# Designing a minibinder against a DinB superfamily protein

The target is a DinB superfamily protein: MTGADFKADLHTYLQDARDVLVWKLEGLSEYDIRRPLTPTGTNLLGLVKHLAGAEAWYFGAAFGRPFDGAPRLWFTGDTEPNGDLWARADETREELVGVYQRIRTHSDETIAALPLDAVGRLPVDPPKEITLHRVLTHMVAETQRHAGHADIVRELVDGATGQRVNGANMAPGDAEAWAEHRDRVERAAGEAGRRGR

The starting minibinder: GDEEWEKEKKEMEEKLKKMEERAKKEKDPKEKAFLESALKYYKILFDARFGPDSKKLTDTQRKYLQSVLDMFKKAFERQ

All structures here are computer models, and their effects on binding are predicted, not measured.

## Helices 2 and 3 and the binder's tail

What happens if the binder's Ala38 changes to Pro, Tyr64 to Arg and Gln79 to Glu? The modelled interface deteriorates. In the parent, Ala38 rests on target Pro123, Tyr64 lies against target Thr79, Glu80 and Pro81, and Gln79 grazes target Arg121. The variant has no reliable placement. Proline may disrupt helix 2, but we cannot single out one change.

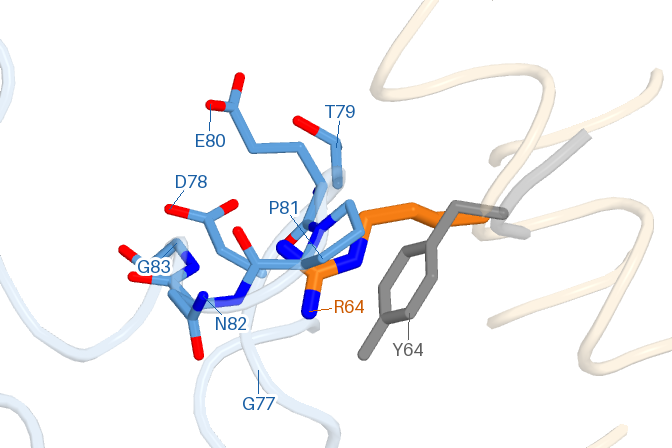
Tyr64 to Arg, overlaid on the parent's pose near target Thr79, Glu80 and Pro81, with the old side chain gray, the new one orange and target residues blue. Throughout, dashed lines are the polar contacts of just the one model drawn; the description keeps to bonds found in a majority of the models.

What about Val68 to Lys, in binder helix 3? This variant is predicted to bind more tightly. Valine packs against target Thr76, while lysine lightly touches Thr76 and Gly77. Binder Ile44 and Arg78 also pick up target Leu73 and Pro127, respectively. A long, polar side chain may suit this loop's exposed backbone. The variant becomes the parent.

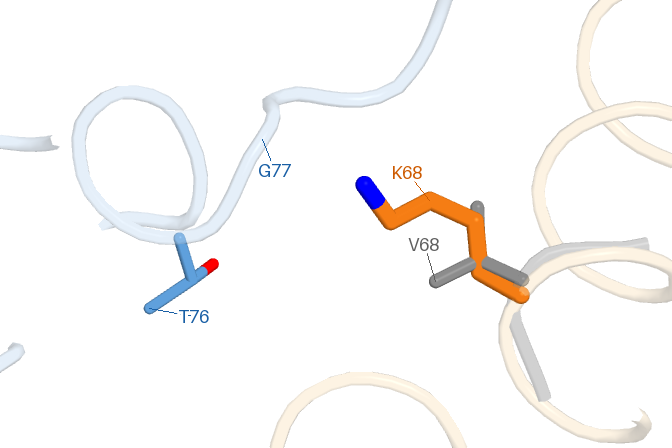
Val68 to Lys, beside target Thr76 and Gly77.

Does changing Gln79 to Ile, at the binder's tip, matter? Predicted binding is essentially unchanged. Both side chains only brush target Arg121, so this position probably contributes little. Gln79 stays.

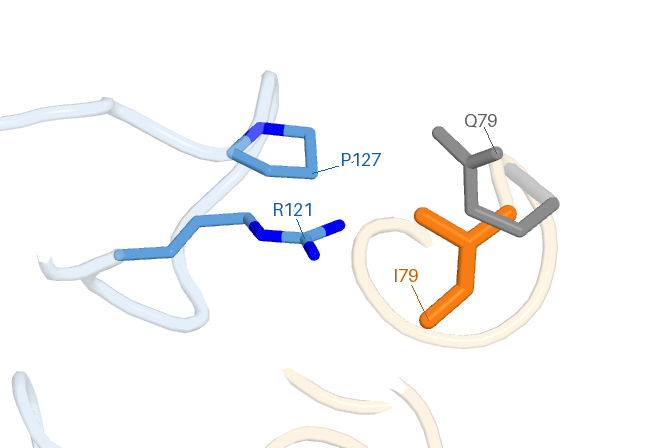
Gln79 to Ile, near target Arg121 and Pro127.

How does Ala38 to Glu fare in binder helix 2? The modelled interface deteriorates sharply. Alanine sits just within reach of target Pro123, whereas with glutamate the binder finds no dependable pose. A larger, charged group probably fits poorly against this nonpolar patch.

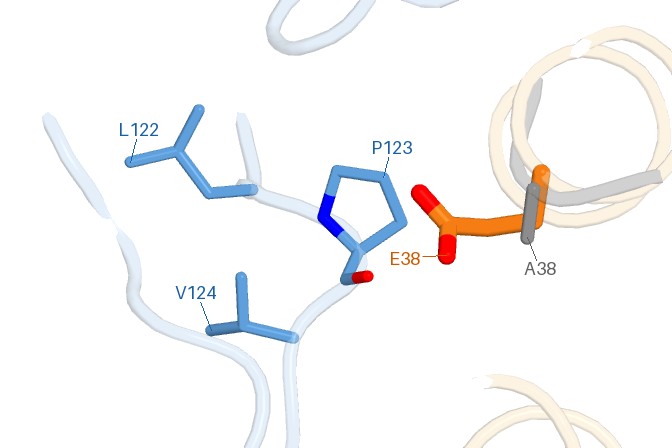
Ala38 to Glu, overlaid on the parent's pose by target Leu122, Pro123 and Val124.

And Glu36 to Asn, in the same helix? The change is predicted to improve binding and is carried forward. Glutamate has no lasting contact, asparagine only skims target Pro66, and binder Ala48 loses target Leu73. These contacts do not explain the gain.

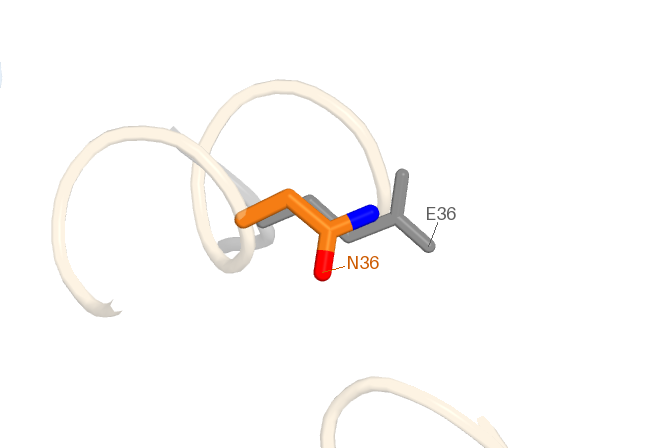
Glu36 to Asn, with no target residue close enough to be drawn.

## The faces toward target Trp57, Leu73 and Arg121

What does a hydroxyl do when binder Phe72 changes to Tyr? The variant is predicted to bind much more weakly. Phenylalanine, on helix 3, packs against target Trp57, Thr76 and Pro123. Tyrosine keeps Trp57 and Pro123 but gives up Thr76, and binder Tyr41 loses Trp57. The hydroxyl may be costly to bury in these largely nonpolar surroundings.

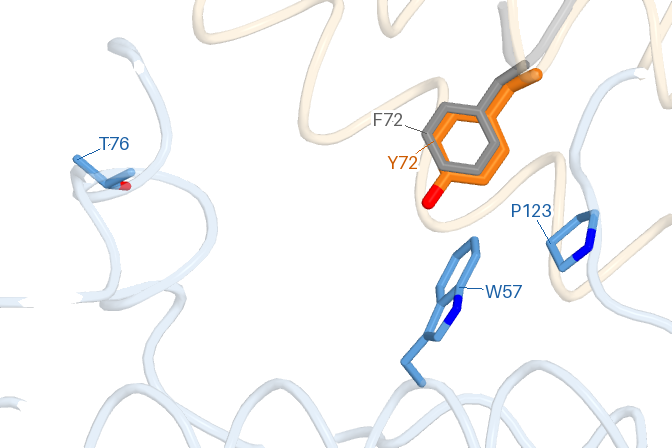
Phe72 to Tyr, among target Trp57, Thr76 and Pro123.

What follows from Ile44 to Gln, on binder helix 2? Predicted binding falls steeply. Isoleucine has no persistent contact in this parent, and glutamine merely grazes target Thr76. Binder Tyr41 trades target Trp57 for Pro66. Such small shifts leave the size of the loss unexplained.

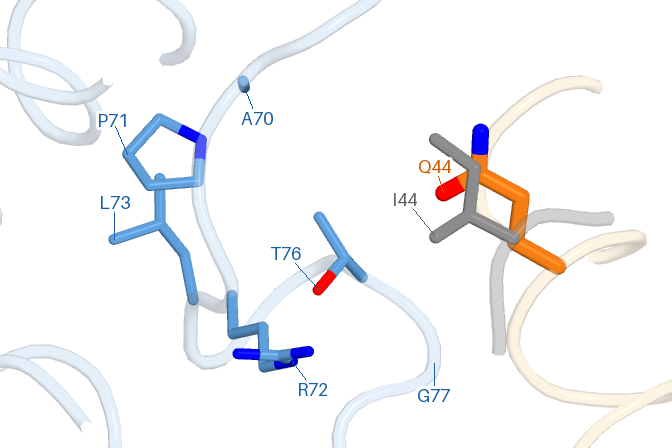
Ile44 to Gln, near target Leu73, Thr76 and Gly77.

Suppose binder Lys30 changes to Arg and Ala38 to Leu: what then? The pair is predicted to impair binding. Lys30 scarcely reaches target Arg121, but Arg30 brings its positive charge close to it. Leu38 packs more fully on target Pro123, while binder Ser37 and Tyr41 shift their packing to target Pro66. Repulsion or crowding could be responsible.

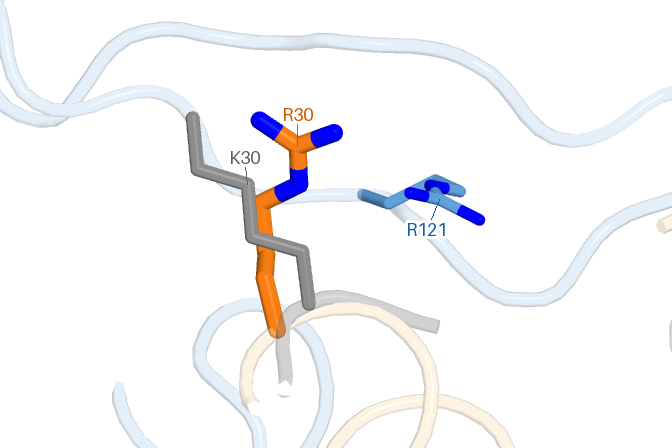
Lys30 to Arg, beside target Arg121.

## Helix 2 along the target's Pro66 loop

How does the binder respond to Ser37 to Tyr together with Lys74 to His? The modelled interface deteriorates badly. Serine hydrogen-bonds to the backbone of target Ala61; tyrosine loses that bond and spreads over Trp57, Ala61 and Pro66. On helix 3, His74 keeps lysine's packing on target Asp125 and adds a hydrogen bond. But the pose shifts, pulling binder Phe34 off target Pro127 and binder Lys40 off Pro66. The bulky tyrosine is a plausible cause, though it is not tested alone.

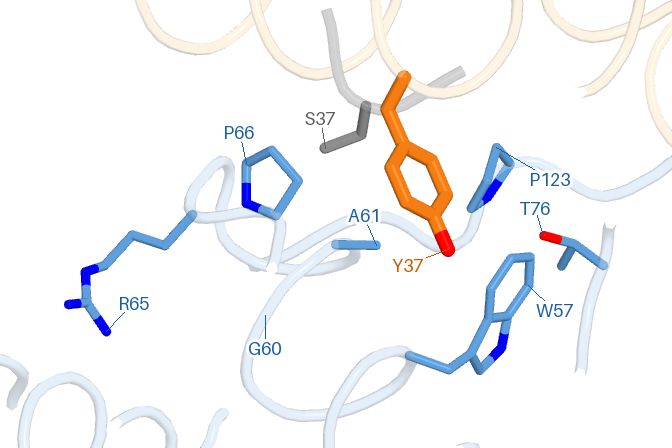
Ser37 to Tyr, with target Trp57, Ala61 and Pro66.

What of binder Lys40 to Leu with Leu45 to Val? The modelled interface improves, and both changes are kept. Leu40 retains lysine's packing on target Pro66 and Asp68, though the salt bridge to Asp68 disappears. Val45 settles against target Asp78, which leucine hardly reaches, and binder Phe72 loses target Pro123. Better nonpolar fit may outweigh an exposed ion pair, but either change could supply the gain.

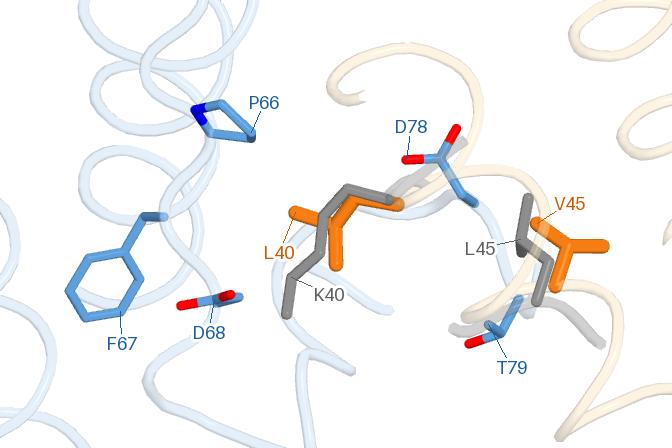
Lys40 to Leu and Leu45 to Val, with target Pro66, Asp68 and Asp78.

Where do the binder changes Glu3 to Gly, Ser37 to Val and Ile44 to Gln lead? Together they are predicted to tighten binding, giving a new parent. Position 3, in helix 1, makes no regular contact either way. Val37 gives up serine's hydrogen bond and packs on target Gly64 as well as Ala61 and Pro66, perhaps because a compact nonpolar group suits this turn. Gln44 exchanges isoleucine's packing on target Leu73 for light touches on Asp68, Thr76 and Gly77.

Elsewhere, binder Tyr41 moves from target Trp57 to Phe75, binder Ala48 meets target Gly77, and binder Lys68 bonds to the backbone of target Trp74. Notice that Gln44 fares badly alone in an earlier parent. Its surroundings may now suit it, or the other changes may outweigh its cost.

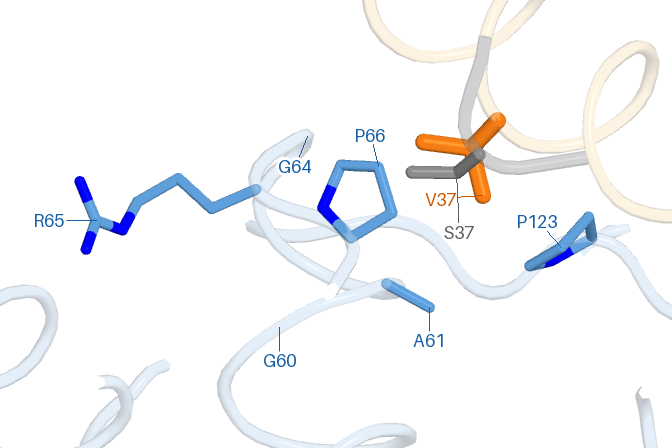
Ser37 to Val, beside target Ala61, Gly64 and Pro66.

## The target's Pro123 patch and Trp74 loop

What is the effect of Phe34 to Leu, on binder helix 2? The variant is predicted to bind more weakly. Both residues pack on target Arg121, Pro123 and Pro127, so the contacts alone give no reason. A flat aromatic ring may cover the prolines better.

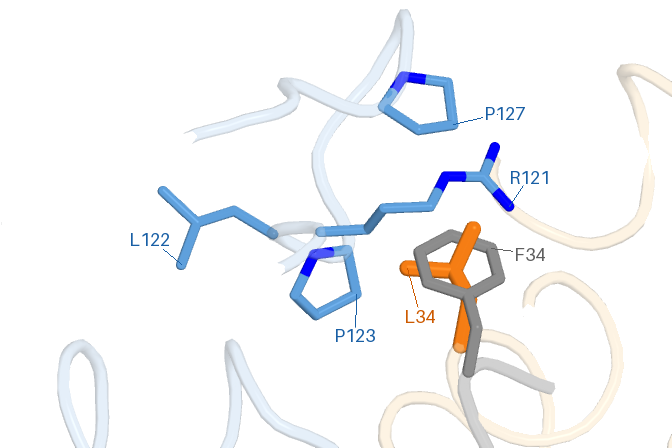
Phe34 to Leu, against target Arg121, Pro123 and Pro127.

How about Tyr64 to Asp, on binder helix 3? The modelled interface deteriorates. Tyrosine bonds to the backbone of target Trp74 and lies along Thr79, Glu80 and Pro81. Aspartate holds none of these contacts, probably being too short, and its charge is ill suited to an acidic loop.

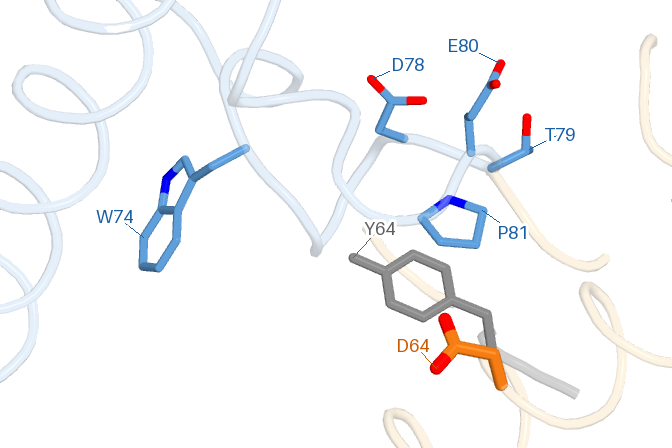
Tyr64 to Asp, near target Trp74, Thr79, Glu80 and Pro81.

What if binder Lys68 changes back to Val? This is predicted to impair binding. In the current parent, lysine hydrogen-bonds to the backbone at target Trp74, Thr76 and Asp78. Valine can make no such bonds and has no stable contact. Binder Ala48 also loses target Gly77, and binder Gln61 its bond to target Glu80.

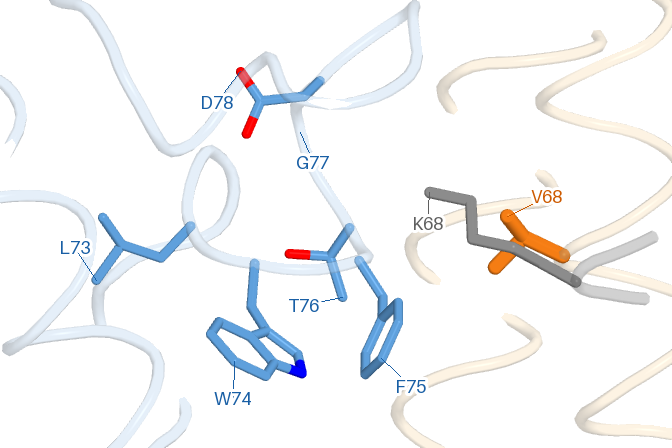
Lys68 to Val, beside target Trp74, Thr76 and Asp78.

And if binder Lys68 changes to Glu? Predicted binding weakens, so lysine stays. Glutamate only brushes target Thr76, and lysine's backbone bonds vanish. Although long and polar, a carboxylate cannot donate hydrogen bonds to carbonyl oxygens. Taken with valine, this suggests that the loop needs a long, positively charged donor.

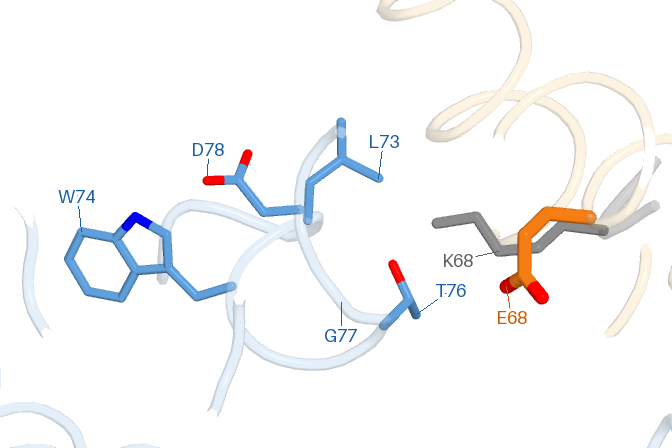
Lys68 to Glu, near target Trp74, Thr76 and Asp78.

## What this target wants

The best design carries Glu3 to Gly, Glu36 to Asn, Ser37 to Val, Lys40 to Leu, Ile44 to Gln, Leu45 to Val and Val68 to Lys. Its interface is modelled with confidence, and it is predicted to bind far more tightly than the start.

Its sequence: GDGEWEKEKKEMEEKLKKMEERAKKEKDPKEKAFLNVALLYYKQVFDARFGPDSKKLTDTQRKYLQSKLDMFKKAFERQ

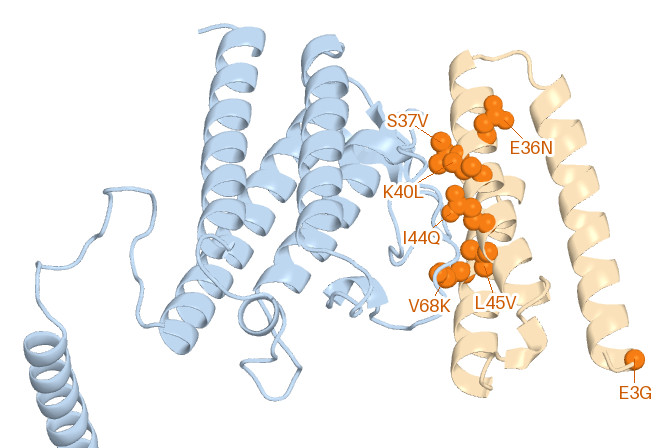
The whole final complex, with the target pale blue, the binder pale orange and side chains that differ from the start as orange spheres.

The predictions favor three binder aromatics: Phe34 over target Pro123 and Pro127, Phe72 against target Trp57, Phe75 and Pro123, and Tyr64 along target Thr79 to Pro81. They also favor Lys68 reaching the backbone of the target's Trp74 loop. Nonpolar Val37 and Leu40 appear to suit target Pro66, though each arrives with other changes. Binder Glu31 pairs with target Arg121, and binder Met71 and Ala75 cover target Val124, but these positions go untested.

On the binder, the models argue against glutamate at 38, a hydroxyl on the ring at 72, leucine at 34, acids at 64 or 68, and valine at 68. With less certainty, they discourage proline or leucine at 38, a bulky ring at 37, and positive charge close to target Arg121.